# Substitutions in a minibinder against a bacterial peptidase M15C domain-containing protein

Target, a bacterial peptidase M15C domain-containing protein: MRLGRKQEIFSRCLAQLLVFAHSRGYEVRVGEVERSRAEAKRKGFANSNHTRRLAADLHLFRGGKYLSATRDHRELGEFWEGLSGEWDGEAVECCWGGRFSDGNHYSVGHRGVK

Starting minibinder: SRKKKKRLLKLLRKIRREVKKDPNSPKSRELLEALAGSPELQQFLISVILDFGAAGLSSENREFFELFKALNQFKRAN

Folding the sequences together gives this model.
Amino acid sequence: MRLGRKQEIFSRCLAQLLVFAHSRGYEVRVGEVERSRAEAKRKGFANSNHTRRLAADLHLFRGGKYLSATRDHRELGEFWEGLSGEWDGEAVECCWGGRFSDGNHYSVGHRGVK
Amino acid sequence: SRKKKKRLLKLLRKIRREVKKDPNSPKSRELLEALAGSPELQQFLISVILDFGAAGLSSENREFFELFKALNQFKRAN
């Protein structure tokens, strides 16, 4: 699947996630989406999906409180992962960072990178 | 079509009831396997979760999300 199509699918999945989050009483501030290769390298992950616009960090709030723990994201993470499936006849993996200690990270998998 | 959506919703409610009773029963596993094998029904389940949430139907929305989680767990295990 072409990278541009994965980026379109990512944004379609993100739209659904935001609707879901609001329906569950969350407020979301969309954090970093695109990260330069230089910045990804400085953060120790030069091959980050943020460099391909296939990831977003979401900052989650409820009742005016910032929710920073990985477990606070679990409901959203599980919804996100469930959007994995076939798009245009090809498998697309929606990856939640809570599975690898990065609880605010939501991405589409690319060539083995989550 | 409105008629097809009503039929699919009736089917999802049936699956939800059986899976809620016992997600590990032979009947529930059969139904989850059928659901996992139908991209159309999976997409419809997602749309139902989003539509019921937006409409403020919180009880039914939460129960459909439990079905969605059970399906995802089933797919990972199989």
């Amino acid at each position: 699947m072409r990278l541009g199509r994965k980026q379109e699918i990512f944004s379609r999945c993100l739209a659904q996630l935001l609707v879901f989050a609001h329906s569950r009483g969350y407020e979301v501030r969309v954090g970093e989406v695109e990260r330069s290769r230089a910045e990804a390298k400085r953060k120790g992950f030069a091959n980050s999906n943020h460099t391909r616009r296939l990831a977003a960090d979401l900052h989650l709030f409820r009742g005016g409180k910032y929710l920073s723990a990985t477990r606070d994201h679990r409901e959203l993470g599980e919804f996100w992962e469930g959007l994995s499936g076939e798009w245009d006849g090809e498998a697309v993996e929606c990856c939640w960072g809570g599975r690898f200690s990065d609880g605010n990270h939501y991405s589409v998998g690319h060539r083995g990178v989550k | 079509s409105r008629k097809k959506k009503k039929r699919l919703l009736k089917l999802l409610r049936k699956i939800r009831r059986e899976v809620k009773k016992d997600p590990n029963s032979p009947k529930s596993r059969e139904l989850l396997e059928a659901l996992a094998g139908s991209p159309e029904l999976q997409q419809f389940l997602i749309s139902v979760i989003l539509d019921f949430g937006a409409a403020g139907l919180s009880s039914e929305n939460r129960e459909f999300f439990e079905l969605f989680k059970a399906l995802n767990q089933f797919k990972r295990a199989n």

All structures and outcomes here are computed predictions, not experimental measurements.

## Around target Arg24 and Glu86

The first mutant changes binder Gln43 to His and Arg62 to Glu. Gln43, on helix 3, has no stable contact, while Arg62, on helix 4, lies against the target's Arg24. The pair makes predicted binding stronger, and this becomes the running best. His43 hydrogen-bonds to the target's Glu86 backbone and packs against its Trp87, and binder Pro39 now meets Glu86. Glu62 turns a like-charge pairing with Arg24 into a salt bridge. Either substitution could account for the gain.

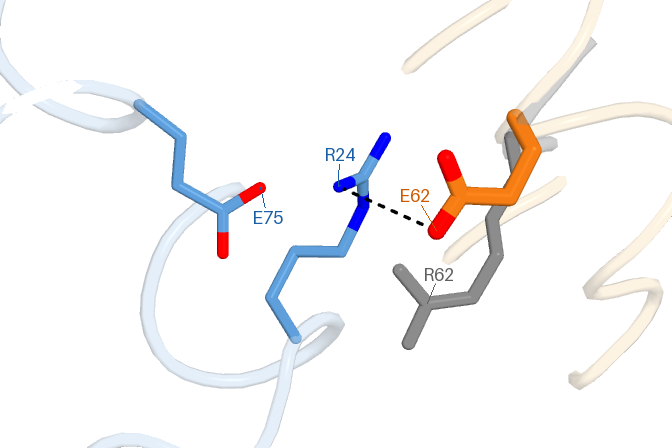
Arg62 to Glu near target Arg24 and Glu75, with the old side chain gray, the new one orange and target residues blue. Each close-up shows one of several predicted models, with close polar atoms joined by dashes; a bond that most other predictions lack is treated as absent in the text.

Next come His43 to Met and Glu62 to Tyr, replacing the binder's new partners for target Glu86, Trp87 and Arg24. This variant is predicted to bind less tightly than the running best. Met43 finds no lasting contact, Tyr62 only grazes Arg24, and binder Pro39 and Lys75 lose hold of target Glu86 and Ser84. Giving up both the imidazole's hydrogen bond and the negative charge is the likely cost.

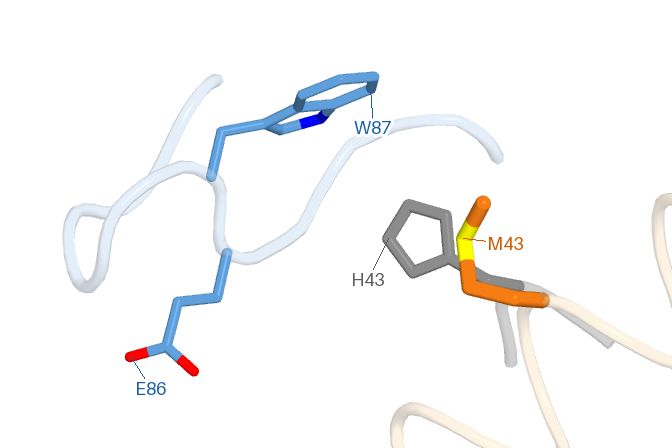
His43 to Met, with target Glu86 and Trp87.

## Along binder helix 4

Binder Phe68 rests on target Phe79 and Gly82, and binder Lys75 hydrogen-bonds to the target's Ser84 backbone. After Phe68 to Met and Lys75 to Arg, modelled binding is better than that of the running best, so both carry forward. The new residues keep the same partners, but elsewhere binder Ile49 reaches target Phe79, and binder Phe65 and Asn72 engage target Glu78. Flexible methionine may let the helix settle more snugly, though its effect cannot be separated from the arginine's.

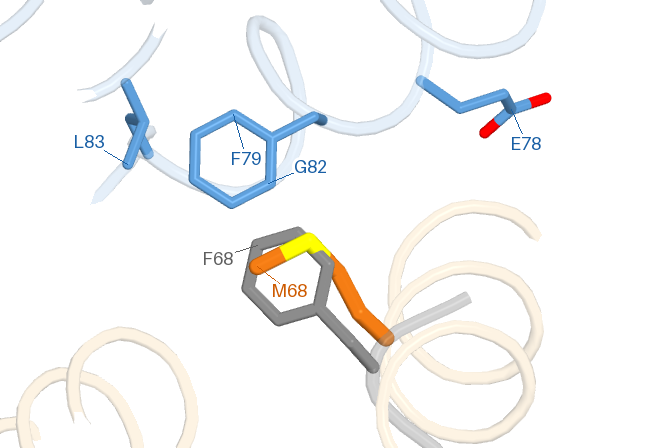
Phe68 to Met, with target Glu78, Phe79, Gly82 and Leu83.

Lys69 to Val and Arg76 to Val replace two basic binder residues. Lys69 leans on target Glu78, while Arg76 forms salt bridges with Glu78 and Glu81 and lies against the like-charged target Arg99. The computed verdict is greatly reduced binding, with no reliable placement on the target. Valine is short, uncharged and a poor helix former, so it probably suits this acidic patch badly.

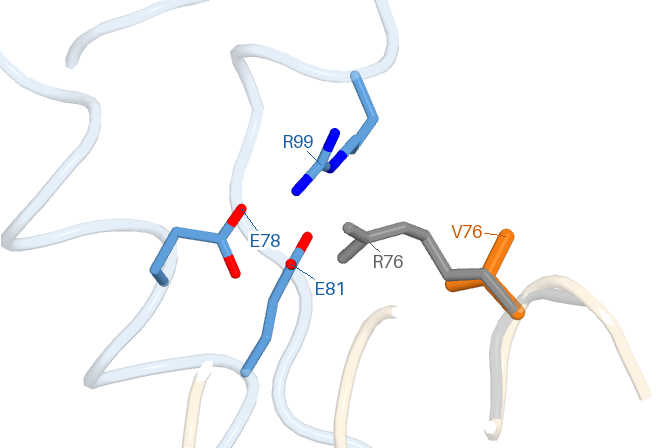
Arg76 to Val laid onto the earlier design's pose, with target Glu78, Glu81 and Arg99.

Binder Asn61 hydrogen-bonds to target Arg24, beside the Glu62 salt bridge. With Asn61 to Trp and Glu62 to Asp, the predicted strength of binding shrinks sharply. Trp61 covers target Phe20, Arg24 and Glu75, but Asp62 hardly reaches Arg24. Binder Ile46 gains target Phe79, while His43 slips off Trp87. The bulky indole may shift the binder and crowd out the polar contacts to Arg24.

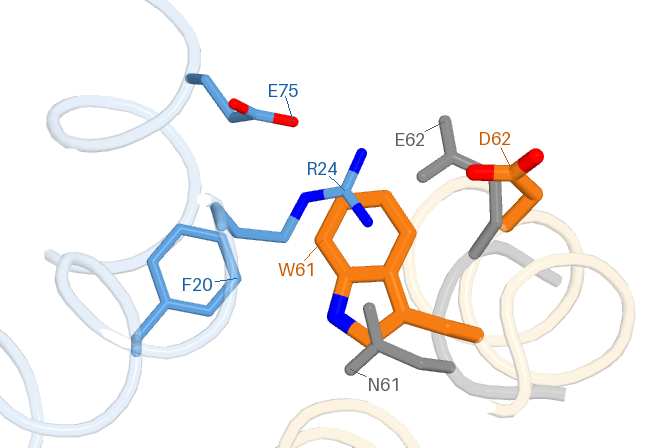
Asn61 to Trp and Glu62 to Asp, with target Phe20, Arg24 and Glu75.

## The target's Leu83 to Trp87 stretch

Binder Ile46 sits on target Leu83, and binder Arg75 hydrogen-bonds to the neighboring Ser84 backbone. Ile46 to Val with Arg75 to Glu makes predicted binding far weaker, and no dependable complex emerges. Valine trims a hydrophobic contact. Glutamate cannot donate arginine's hydrogen bond, and it may also be repelled by this acidic part of the target.

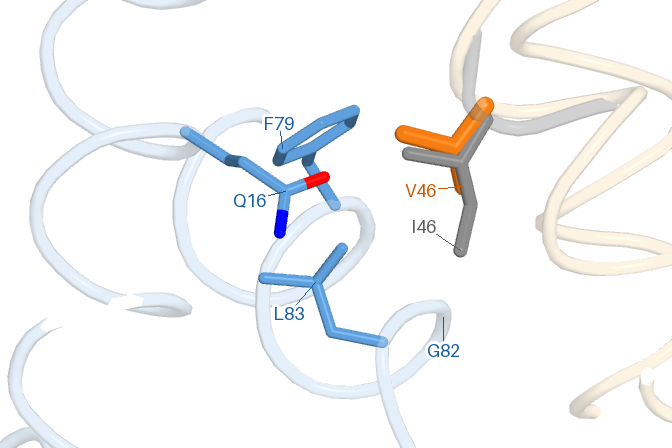
Ile46 to Val laid onto the earlier design's pose, with target Gln16, Phe79, Gly82 and Leu83.

His43 to Tyr and Ile46 to Trp enlarge the binder residues that meet target Glu86 and Trp87, and Leu83, respectively. This mutant is expected to bind much less tightly than the running best. Its position on the target is uncertain, so new contacts cannot be assigned. Two large rings about a helical turn apart may simply not fit.

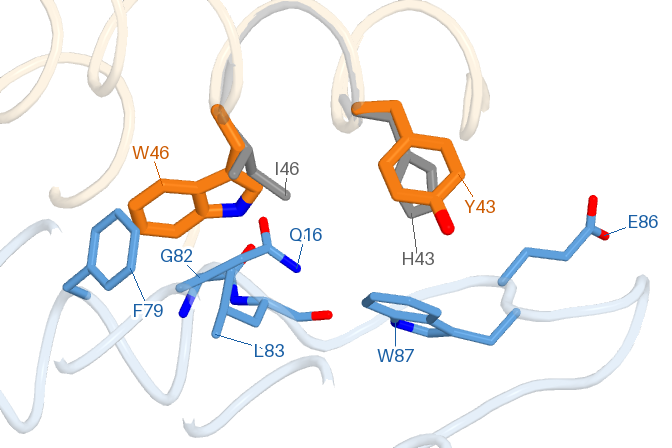
Ile46 to Trp and His43 to Tyr laid onto the earlier design's pose, with target Gln16, Phe79, Gly82, Leu83, Glu86 and Trp87.

Binder Gln42 only brushes target Ser84 and Gly85, while Glu62 still pairs with Arg24. After Gln42 to Arg and Glu62 to Asp, predicted binding is better, giving a new running best. Arg42 lies on Gly85 and hydrogen-bonds to the backbone of Leu83, Ser84 and Glu86, although binder Asn72 loses touch with target Glu81. Guanidinium is well suited to the carbonyls exposed where a helix ends, a plausible source of the gain. Asp62 keeps the salt bridge here, which points toward Trp61 as the earlier problem.

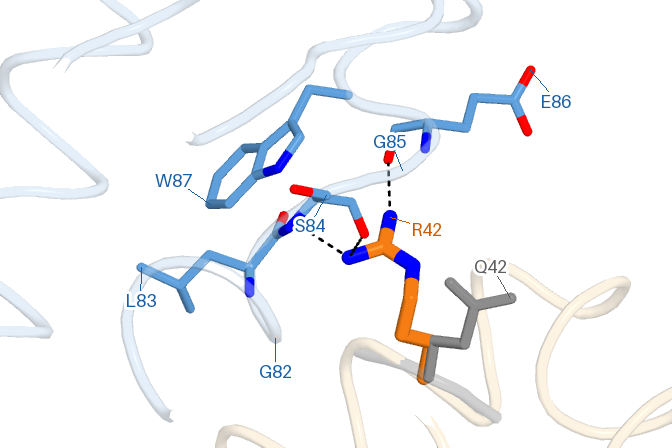
Gln42 to Arg, with target Gly82 through Trp87.

Arg42 to Glu replaces that backbone-binding arginine, and Asn72 to Pro replaces a binder residue that hydrogen-bonds to the side chain and backbone of target Glu78. The modelled verdict is severely reduced binding, without a trustworthy pose. Either could be responsible: a carboxylate cannot donate hydrogen bonds to carbonyls, and proline tends to break a helix.

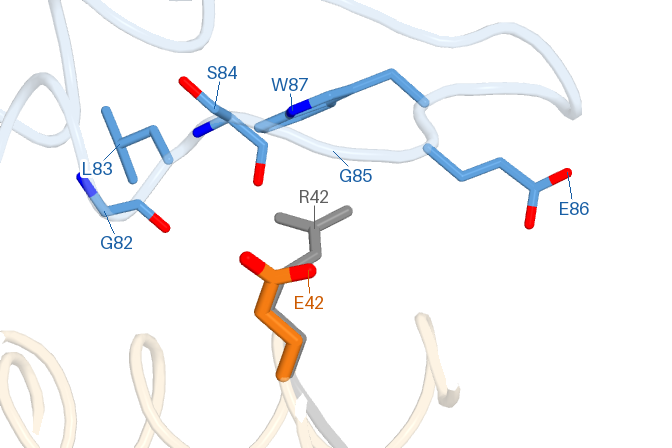
Arg42 to Glu laid onto the earlier design's pose, with target Gly82 through Trp87.

## Polar contacts and outer positions

Asp62 to Leu and Asn72 to Leu put hydrocarbon where the binder has polar bonds to target Arg24 and Glu78. The computed strength of binding drops steeply. The leucines lie against target Arg24 and Glu81, and binder Phe52 picks up target Ser23. However, binder Asn61 loses Arg24, Arg76 loses Glu78, and Leu50 leaves target Val19. Nonpolar packing seems a poor replacement for pairing with these charged groups.

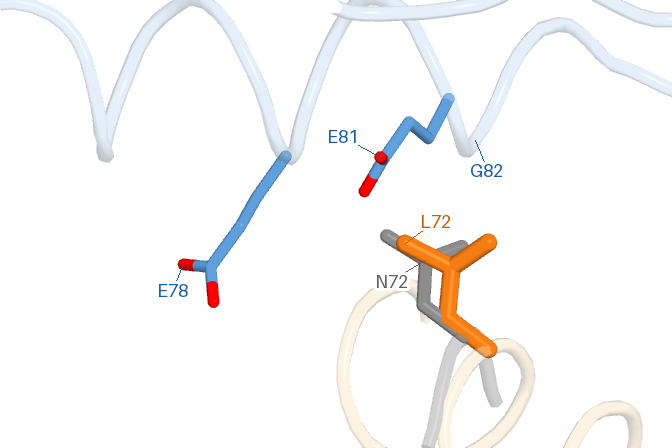
Asn72 to Leu, with target Glu78, Glu81 and Gly82.

Binder Leu8, on helix 1, and Glu63, on helix 4, have no consistent contact with the target. Leu8 to Phe with Glu63 to Ala makes essentially no difference to predicted binding, and the running best stays. Neither new residue engages the target, which probably explains the tolerance.

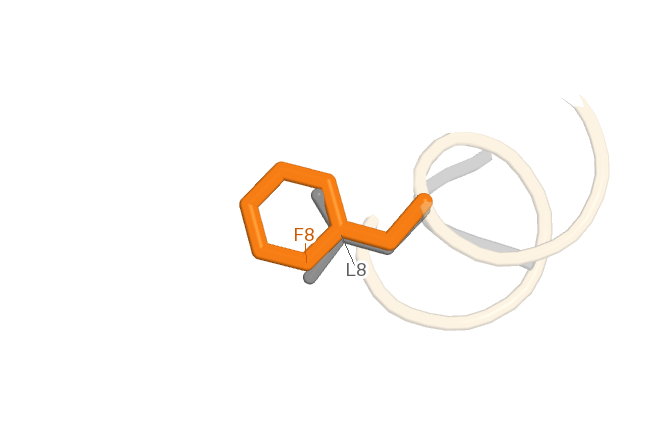
Leu8 to Phe, with no target residue close enough to draw.

Ile46 to Val returns, now with Arg75 to Tyr, again altering the binder's contacts with target Leu83 and the Ser84 backbone. This variant is predicted to bind less tightly than the running best. Val46 touches both Phe79 and Leu83, but Tyr75 has no stable partner. Binder Arg42 loses its bond to Glu86, and Asn72 and Arg76 lose their bonds to the Glu78 side chain. The milder decline suggests that glutamate at binder position 75 did much of the earlier damage, although the backgrounds differ.

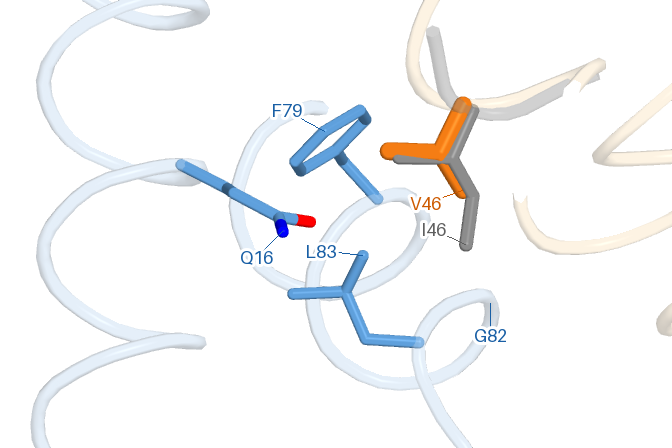
Ile46 to Val, with target Gln16, Phe79, Gly82 and Leu83.

Asp62 to Ser and Asn72 to His keep the binder's partners for target Arg24 and Glu78 polar. Modelled binding is far worse than that of the running best. Ser62 scarcely meets Arg24, while His72 moves to target Glu81 and Gly82, hydrogen-bonding to the Glu81 backbone. Binder Lys69 gains a salt bridge to Glu78 as Arg76 loses one, and Met68 gains target Leu83 as Ile49 leaves Phe79. Polarity alone seems insufficient, so charge and fit probably matter too.

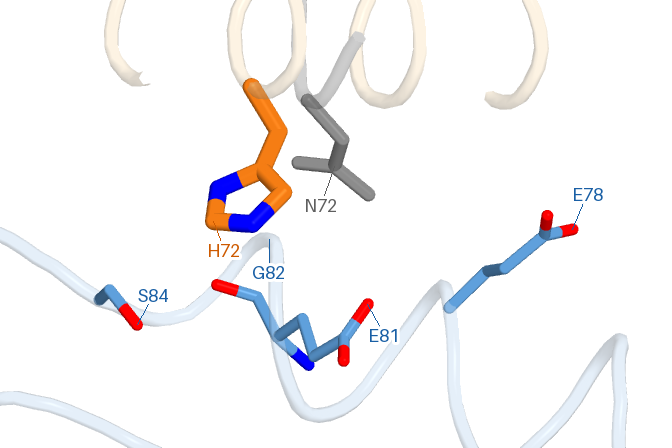
Asn72 to His, with target Glu78, Glu81, Gly82 and Ser84.

## Binder helix 3 and the target's aromatic patch

Binder Arg42 and His43 together hold the target's Leu83 to Trp87 stretch. For Arg42 to Leu with His43 to Phe, the predicted verdict is much reduced binding. Neither replacement keeps a lasting contact. Their side chains cannot form hydrogen bonds, which this exposed backbone appears to need.

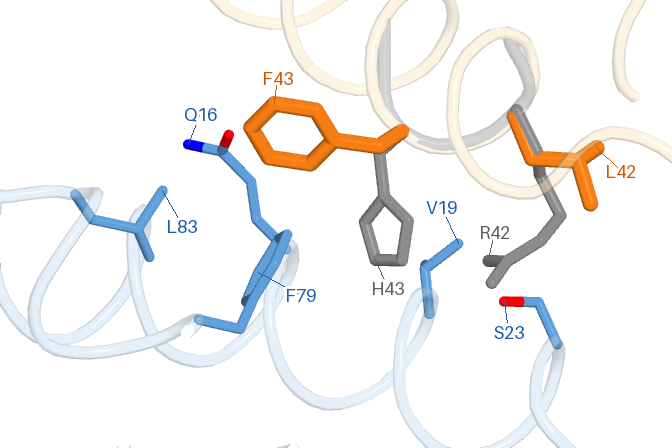
Arg42 to Leu and His43 to Phe, with the old binder laid onto the new pose and target Gln16, Val19, Ser23, Phe79 and Leu83 drawn.

Pro39 to Tyr changes a binder residue resting on target Glu86, and Arg42 to Asn shortens the one bonded to the nearby backbone. The expected strength of binding falls. Tyr39 still meets Glu86, but Asn42 has no steady partner. Asparagine can donate hydrogen bonds, yet it probably lacks the reach and benefits of arginine's charge.

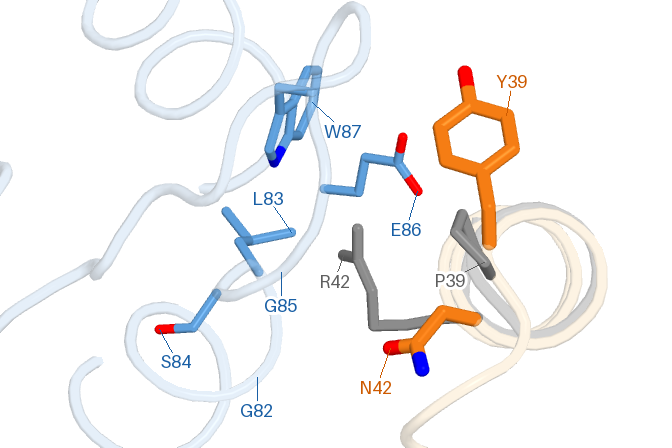
Arg42 to Asn and Pro39 to Tyr, with target Gly82 through Trp87.

Asp62 to Ala replaces the binder's salt bridge partner for Arg24, and Phe65 to Trp enlarges a ring lying on target Phe20, Glu75, Glu78 and Phe79. Together they make predicted binding weaker. Trp65 keeps those neighbors and hydrogen-bonds to target Glu75, and binder Asn61 and Arg75 add bonds to target Ser23 and Gly82. But Ala62 is nearly out of contact, binder Ile49 and Leu50 leave Phe79, and Lys69 leaves Glu78. The added bonds apparently do not repay the lost charge pairing and packing.

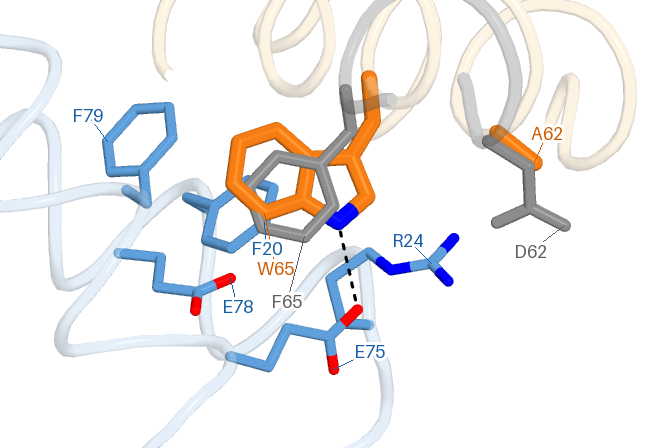
Phe65 to Trp and Asp62 to Ala, with target Phe20, Arg24, Glu75, Glu78 and Phe79.

## What this target wants from a binder

The overall best design carries Gln42 to Arg, Gln43 to His, Arg62 to Asp, Phe68 to Met and Lys75 to Arg. It is predicted to bind far better than the start, with a confidently modelled interface.

Final minibinder: SRKKKKRLLKLLRKIRREVKKDPNSPKSRELLEALAGSPELRHFLISVILDFGAAGLSSENDEFFELMKALNQFRRAN

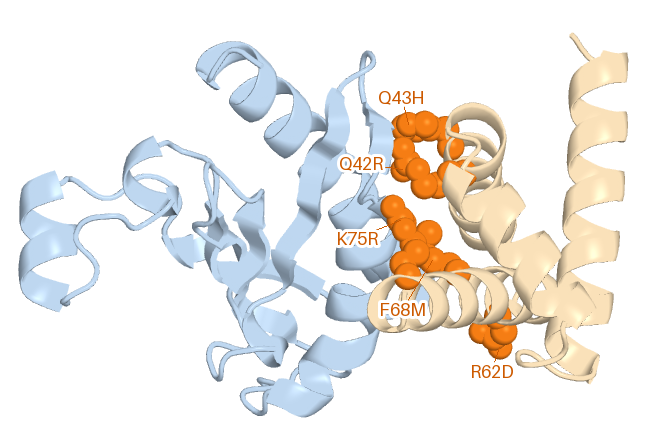
The final complex, with the target pale blue, the binder pale orange and side chains that differ from the start as orange spheres.

The predictions favor a hydrophobic center, with binder Ile46, Ile49, Leu50, Phe65 and Met68 covering target Val19, Phe20, Phe79 and Leu83. Around it, they favor matched polar groups. Target Arg24 takes Asp or Glu at binder position 62, supported by Asn61. Target Glu78 and Glu81 suit binder Lys69, Asn72 and Arg76. The backbone from target Leu83 to Glu86 suits hydrogen-bond donors, namely Arg42, His43 and Arg75, with His43 also resting on Trp87.

Because substitutions came in pairs, the warnings for individual positions are inferences. The predictions disfavor losing the acid at binder position 62, placing acids at 42 or 75, putting tryptophan at 46 or 61, putting proline within helix 4, and trading the polar rim's hydrogen bonds and salt bridges for nonpolar packing.